# Antibody substitutions at the sheet surface of UPF0235 protein CVT80_05070

The site on UPF0235 protein CVT80_05070, from Alphaproteobacteria, posed a problem of mixed chemistry. Its strands carried leucines among arginines and acidic residues, so a binder had to cover nonpolar surface without burying charges unpaired.

Target sequence: MAARPRVSAEFDPAPFLDGTPFAVRATPRAGAEALRCEPGPPPVLHVRVTAPPDAGRANAAVVALLARALGVPKTRLELLRGGSGRDKLFRVRP

Starting antibody Fv: VH: EVQLVESGAEVKKPGSSVKVSCKASGYTLSDYYMHWVRQAPGQGLEWMGGIILVSGKTYYAQKFQGRVTITADESTSTAYMELSSLRSEDTAVYYCARERYGEKDGKAVWGQGTTVTVSS VL: QSALTQPASVSGSLGQSVTISCTGTSSDVGDIYFVSWYQQHPGKAPNLMIYEDKRASGVSNRFSGSKSGNTASLTISGLQAEDEADYYCSSFQLNGTSVFGGGTKLTVL

Predicted starting complex, target first:
Amino acid sequence: MAARPRVSAEFDPAPFLDGTPFAVRATPRAGAEALRCEPGPPPVLHVRVTAPPDAGRANAAVVALLARALGVPKTRLELLRGGSGRDKLFRVRP
Amino acid sequence: EVQLVESGAEVKKPGSSVKVSCKASGYTLSDYYMHWVRQAPGQGLEWMGGIILVSGKTYYAQKFQGRVTITADESTSTAYMELSSLRSEDTAVYYCARERYGEKDGKAVWGQGTTVTVSS
Amino acid sequence: QSALTQPASVSGSLGQSVTISCTGTSSDVGDIYFVSWYQQHPGKAPNLMIYEDKRASGVSNRFSGSKSGNTASLTISGLQAEDEADYYCSSFQLNGTSVFGGGTKLTVL
Repeated sequence: MAARPRVSAEFDPAPFLDGTPFAVRATPRAGAEALRCEPGPPPVLHVRVTAPPDAGRANAAVVALLARALGVPKTRLELLRGGSGRDKLFRVRP
Repeated sequence: EVQLVESGAEVKKPGSSVKVSCKASGYTLSDYYMHWVRQAPGQGLEWMGGIILVSGKTYYAQKFQGRVTITADESTSTAYMELSSLRSEDTAVYYCARERYGEKDGKAVWGQGTTVTVSS
Repeated sequence: QSALTQPASVSGSLGQSVTISCTGTSSDVGDIYFVSWYQQHPGKAPNLMIYEDKRASGVSNRFSGSKSGNTASLTISGLQAEDEADYYCSSFQLNGTSVFGGGTKLTVL
């Protein structure tokens, strides 16, 4: 059975869709995929992925999870900064 | 080729305001950050503020909060920075800059700089 | 006062390596997030050299950037005369603001 990401029922994607950059804190090698919003200012999206910590695989898993959680295609997500670190800056292209 | 062209040099009296324009050529402003950075003679770079062009959201350095206003006009591909209540220490070169940071291509485009001289 | 501290000057001989530091004023990692490095020759606009640990388009592989804790470093190897310039770090903060370090004058001996 495929793992399903946990997203809080209260999670509101709307603040993240206007092209304004937003912070992501990534945790690789987690037991399950999950997303949690730490409220702001500024809000920080804590993202847990099962992928190993190498930057390419971890980043791909983070992008996939964000796309599902935000309801946007992966091609609209842009990783602006933090390609090799836990702290990342993303935006959704209009 | 992307260029940022700033308005011409200004000489201002203390207490007045200056509004510097920054026109982008070759693309729209909607996809990028636009920053304003100044440099007083013989001094370092000082970040003043910026605008997220697609959303219009602005950010200001605390030092300039209340004196600086950054705006953009998408129809003319032009950003503006207005600094009020000018003092002699505001004499500087004012740069606009567009920076795009991504996994595969980091790139920055800077305007040529606008000299603002504040003298009595 | 700048939130990022750089040495006022550094020097190195042709062909040597130098490192320029950029340190946040807080011990917390959150004070120095996404660091970039700029080179500025006299009378010119700054030029982006490094963003985090990556080189900007067209920048020589003699330039590299790294970060450990709240200190970022720019290393220039194989120093050449044209490397003589002012160097600035900046940090893009999670709250959408940025800050520059005070700048470092590099002299090539």

All structures and effects described here came from computational prediction and assessment of the interface, not from measurement. Numbering ran sequentially along each chain, and "the parent" means the best design at that point.

At the start, heavy-chain Tyr101 and light-chain Phe34, Ser36 and Glu52 surrounded target Arg81, while heavy-chain CDR-H2 met the target loop at Gly19, Thr20 and Pro21.

## Heavy-chain G102D/light-chain D53I

The thing to know about G102D/D53I is that it greatly weakened the predicted interaction, leaving no reliable pose. Heavy-chain Gly102 had grazed target Leu80, and light-chain Asp53 had hydrogen-bonded to target Ser84. Either a new acid near target Glu78 or the loss of a polar side chain could have contributed.

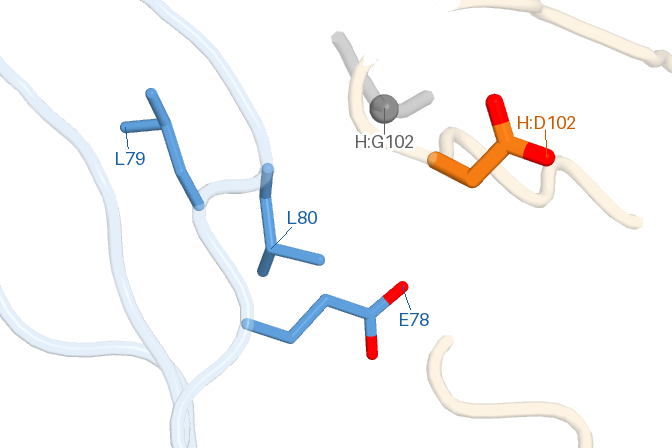
Heavy-chain G102D, with the old residue gray, the new one orange and target Glu78, Leu79 and Leu80 blue. Only one of the repeated predictions is pictured each time, with dashes for its possible hydrogen bonds; the text counts only contacts that most of the models share.

## Heavy-chain Y33H/light-chain S36W

As modelled, Y33H/S36W was a large loss for binding. Heavy-chain Tyr33 had made no steady contact, but light-chain Ser36 had hydrogen-bonded to target Arg81. Tryptophan may have crowded that arginine, though no dependable structure emerged to show it.

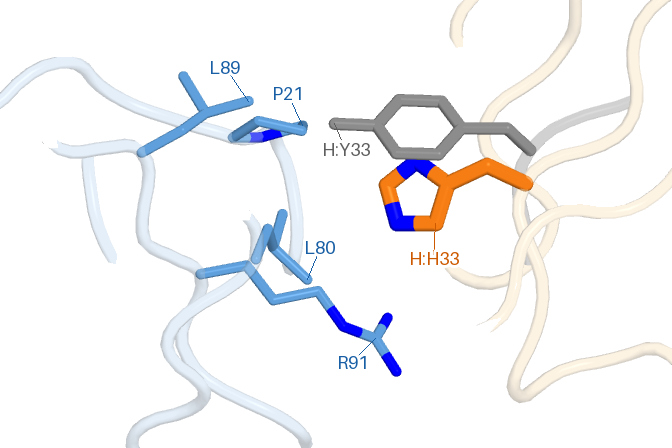
Heavy-chain Y33H with target Pro21, Leu80, Leu89 and Arg91.

## Heavy-chain Y101V/light-chain F34E

The computed verdict on Y101V/F34E was strongly destabilizing for binding. Both rings had rested against target Arg81, and light-chain Phe34 had also covered target Gly82, Asp87, Lys88 and Leu89. Losing so much packing plausibly explained why the mutant could not be placed with confidence.

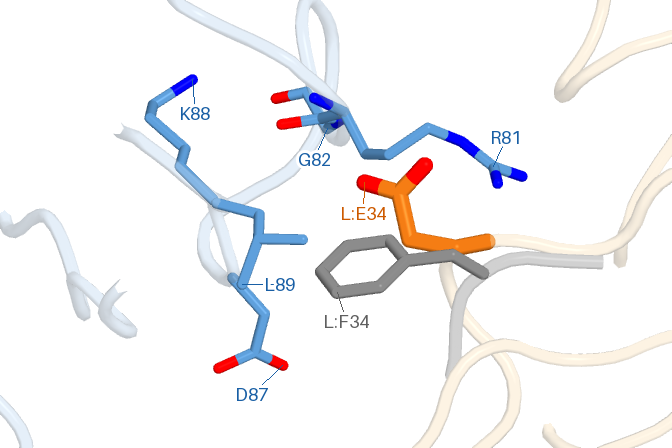
Light-chain F34E with target Arg81, Asp87 and Leu89.

## Heavy-chain R100D/light-chain D53T

With R100D/D53T applied, predicted binding was sharply reduced and the pose became uncertain. Heavy-chain Arg100 had lacked a steady partner, while light-chain Asp53 had bonded to target Ser84. These sparse contacts did not explain so large a drop.

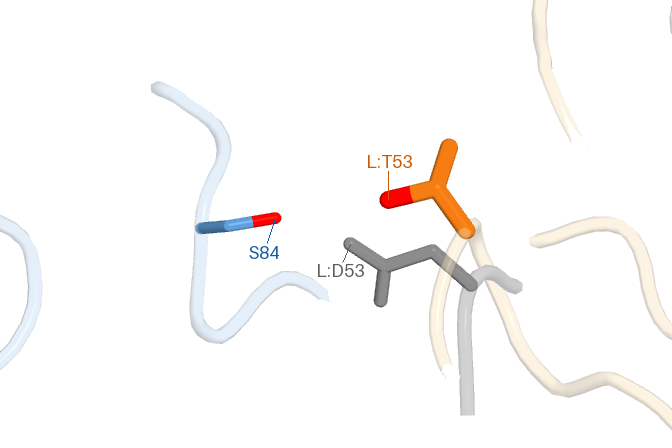
Light-chain D53T with target Ser84.

## Heavy-chain Y101R/light-chain N95D

In predicted binding, Y101R/N95D made the mutant far inferior to the parent. Heavy-chain Tyr101 had leaned on target Arg81, and light-chain Asn95 had brushed target Pro42. Repulsion between arginines was a possible cause, but the new contacts were unresolved.

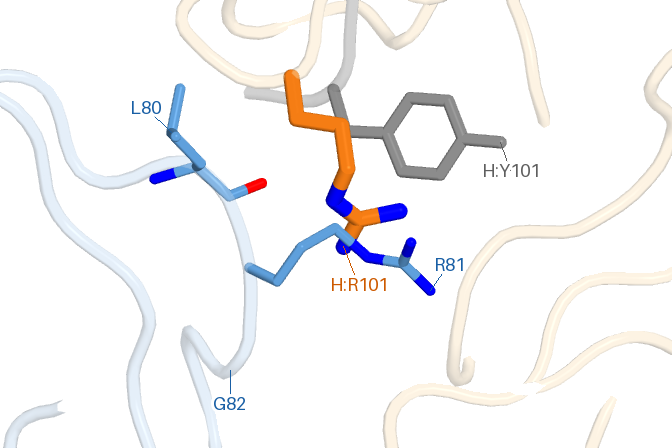
Heavy-chain Y101R with target Leu80, Arg81 and Gly82.

## Heavy-chain I52N/light-chain L94I

Following I52N/L94I, the modelled complex showed severely impaired binding and no settled arrangement. Heavy-chain Ile52 had covered target Pro21, and light-chain Leu94 had covered target Ala23. Added polarity at the first contact or altered branching at the second may have spoiled the fit.

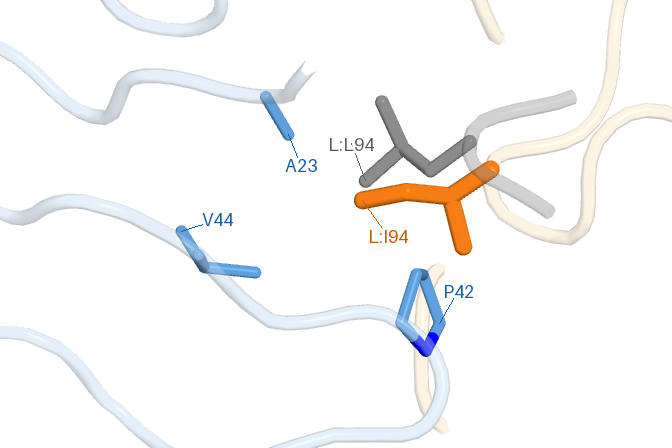
Light-chain L94I with target Ala23, Pro42 and Val44.

## Heavy-chain R100A/light-chain F34L

R100A/F34L greatly weakened the predicted interaction, and no trustworthy pose remained. Leucine probably could not match the broad coverage of light-chain Phe34, although a contribution from losing heavy-chain Arg100 could not be excluded.

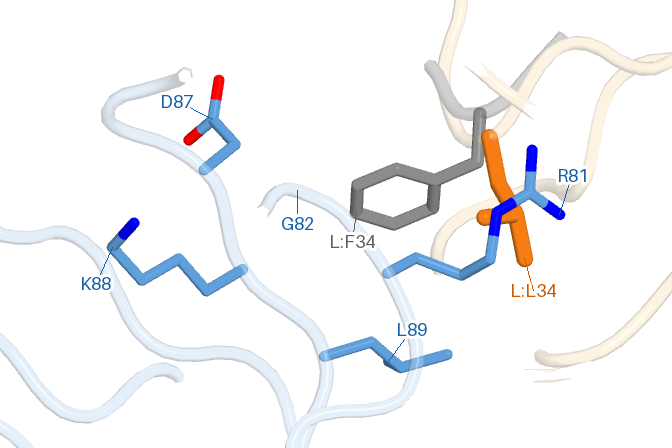
Light-chain F34L with target Arg81, Gly82 and Leu89.

## Heavy-chain V54K

By prediction, V54K alone was a large loss for binding. Heavy-chain Val54 had sat against target Gly19, whereas the lysine mutant found no convincing placement. A long, charged side chain apparently suited this spot poorly.

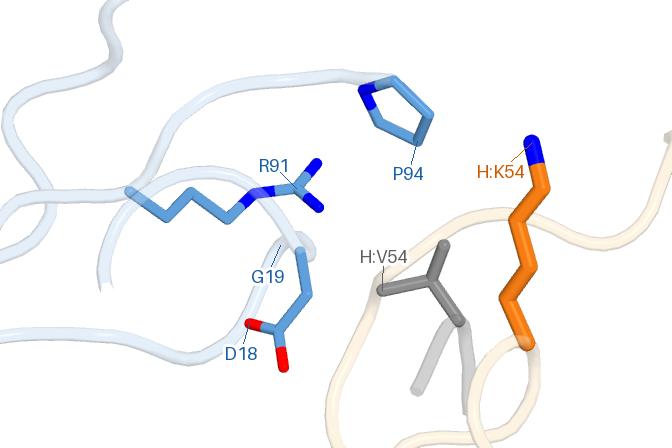
Heavy-chain V54K with target Asp18, Gly19, Arg91 and Pro94.

## Heavy-chain Y101L

The computed verdict on Y101L was stabilizing for binding. Where tyrosine had packed against target Arg81, heavy-chain Leu101 touched target Leu80 and Arg91 and made a backbone hydrogen bond to that same Arg81. The smaller aliphatic side chain seemed to seat CDR-H3 better, even though light-chain Glu52 lost its salt bridge to target Arg81. This mutant replaced the starting design as the parent.

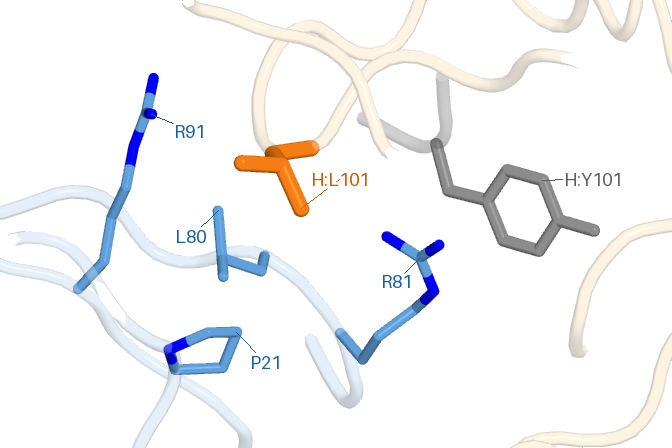
Heavy-chain Y101L with target Leu80, Arg81 and Arg91.

## Heavy-chain L101D/light-chain E52L

With L101D/E52L applied, expected binding was greatly reduced, with no clear pose. Aspartate put charge where heavy-chain Leu101 had met target Leu80. Leucine removed the light-chain Glu52 carboxylate, which had lain beside target Arg81 and bonded to the backbone of target Gly82. Either mismatch might have been responsible.

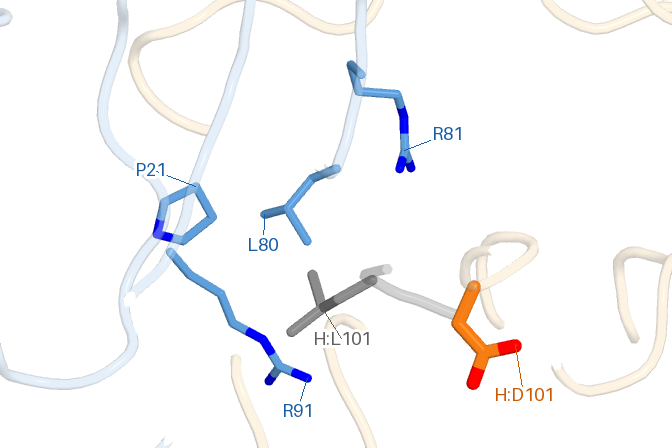
Heavy-chain L101D with target Leu80, Arg81 and Arg91.

## Heavy-chain G102S/light-chain F92L

In predicted binding, G102S/F92L made the mutant superior to the parent. Heavy-chain Ser102 packed against target Glu78 and Leu80, which glycine had only skimmed, and light-chain Leu92 kept the ring's contact with target Leu89.

Heavy-chain Arg100 gained a salt bridge to target Glu78. However, heavy-chain Glu99 lost one to target Arg81, and heavy-chain Leu101 left target Leu80 and Arg91. Both substitutions were carried forward, their separate contributions unknown.

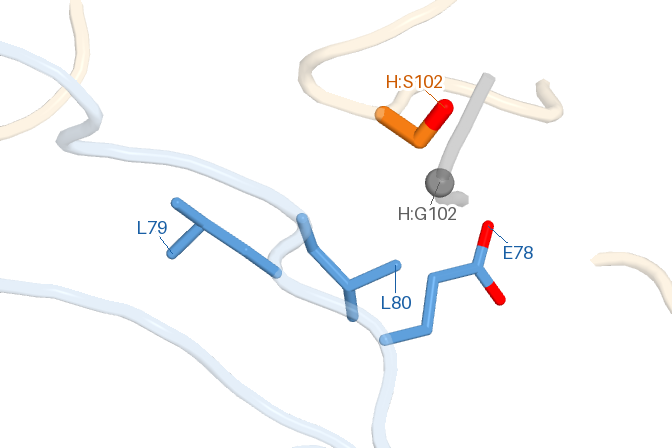
Heavy-chain G102S with target Glu78, Leu79 and Leu80.

## Heavy-chain R100E/light-chain L94I

Following R100E/L94I, the modelled complex showed impaired binding. Reversing the charge of heavy-chain Arg100 removed a positive group near target Arg91 and Arg93, but also broke the salt bridge to target Glu78. Light-chain Ile94 still touched target Ala23, while light-chain Leu92 slipped off target Leu89. The lost bridge and lost packing were both plausible causes.

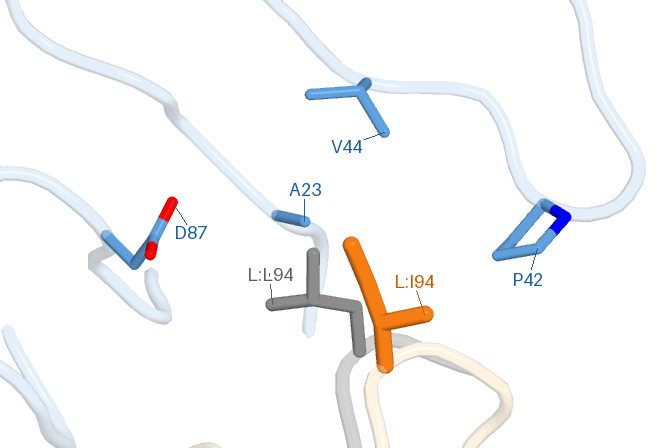
Light-chain L94I with target Ala23, Pro42, Val44 and Asp87.

## Heavy-chain L101Y

The thing to know about the reversion L101Y is that it weakened the predicted interaction. Tyrosine met target Arg81 as leucine had, but heavy-chain Ser102 lost target Leu80, and heavy-chain Glu103 lost its backbone pairing with target Leu79. The larger ring probably displaced its loop neighbours.

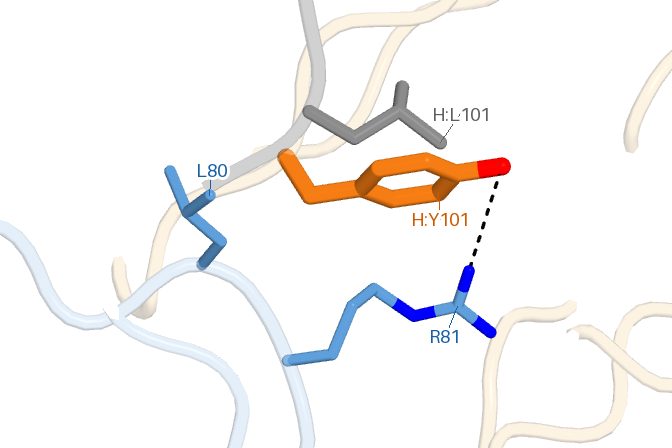
Heavy-chain L101Y with target Leu80 and Arg81.

## Heavy-chain S55I/E103H

As modelled, S55I/E103H was a gain for binding. Heavy-chain Ser55 had touched target Asp18 and hydrogen-bonded to target Thr20; isoleucine instead lay against target Gly19 and Thr20. Heavy-chain Glu103 had bonded to the backbones of target Leu79 and Gly83, whereas histidine offered target Arg81 both packing and a hydrogen bond.

Heavy-chain Glu99 regained its salt bridge to target Arg81, and heavy-chain Leu101 its backbone bond, while heavy-chain Arg100 lost its bridge to target Glu78. Fuller enclosure of target Arg81 and nonpolar cover of the loop may both have helped. This mutant became the parent.

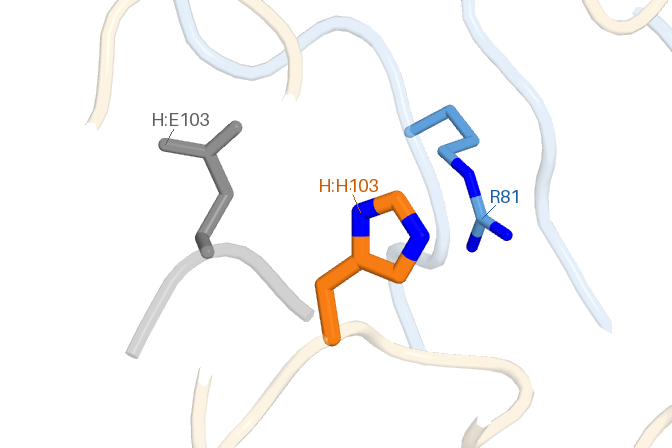
Heavy-chain E103H with target Arg81.

## Heavy-chain H103E/light-chain F34K

The computed verdict on H103E/F34K was strongly destabilizing for binding. Both new residues touched target Arg81, but heavy-chain Glu103 lacked histidine's hydrogen bond. Light-chain Lys34 gave up target Gly82, Asp87, Lys88 and Leu89, and light-chain Tyr33, Glu52 and Asn95 also lost packing. New CDR-H2 contacts with target Pro94 apparently did not compensate.

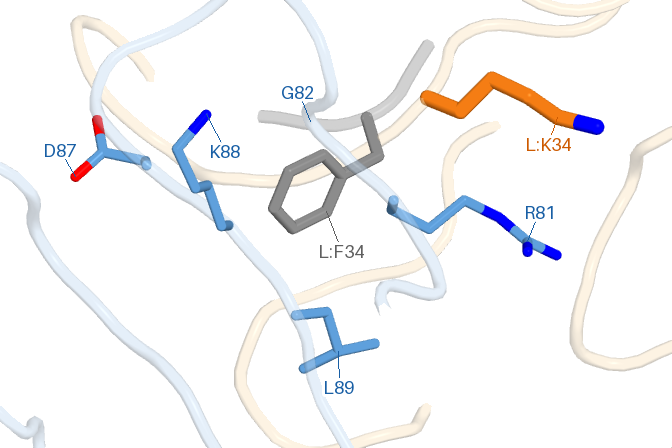
Light-chain F34K with target Arg81, Asp87, Lys88 and Leu89.

## Heavy-chain S55I/Y101L/G102S/E103H with light-chain F92L

The best design overall carried these five substitutions. Its predicted binding was far better than the start's, and its interface was modelled with confidence.

Final sequence: VH: EVQLVESGAEVKKPGSSVKVSCKASGYTLSDYYMHWVRQAPGQGLEWMGGIILVIGKTYYAQKFQGRVTITADESTSTAYMELSSLRSEDTAVYYCARERLSHKDGKAVWGQGTTVTVSS VL: QSALTQPASVSGSLGQSVTISCTGTSSDVGDIYFVSWYQQHPGKAPNLMIYEDKRASGVSNRFSGSKSGNTASLTISGLQAEDEADYYCSSLQLNGTSVFGGGTKLTVL

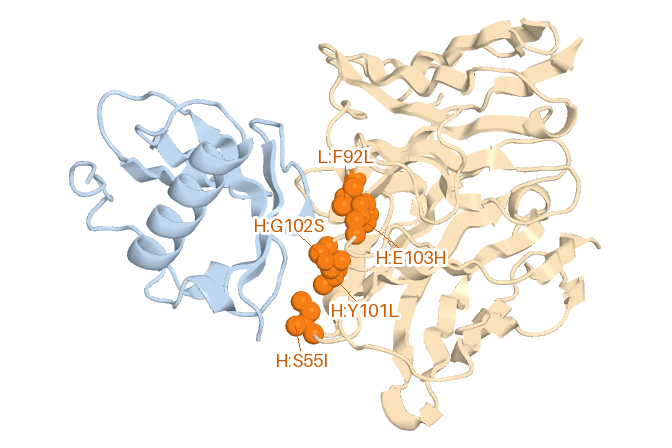
The final complex, with the target pale blue, the binder pale orange and side chains that differ from the start as orange spheres.

The predictions favored surrounding target Arg81 with acids, hydrogen-bond partners and packing surface, supplied by heavy-chain Glu99, Leu101 and His103 and light-chain Phe34, Glu52 and Leu92. Leucine over tyrosine at heavy-chain 101 was the only gain isolated by a single substitution. Every mutant lacking the ring at light-chain 34 fared far worse, though each carried a second change.

Around that core, they favored nonpolar contacts: heavy-chain Ile52 and Ile55 on the target's Gly19–Pro21 loop, and light-chain Leu94 on target Ala23. An acid, heavy-chain Asp31, paired with target Arg91. The predictions argued against lysine at heavy-chain 54 and, from paired substitutions only, against charge at heavy-chain 101 or light-chain 34, acids at heavy-chain 100 or 102, and bulk at light-chain 36.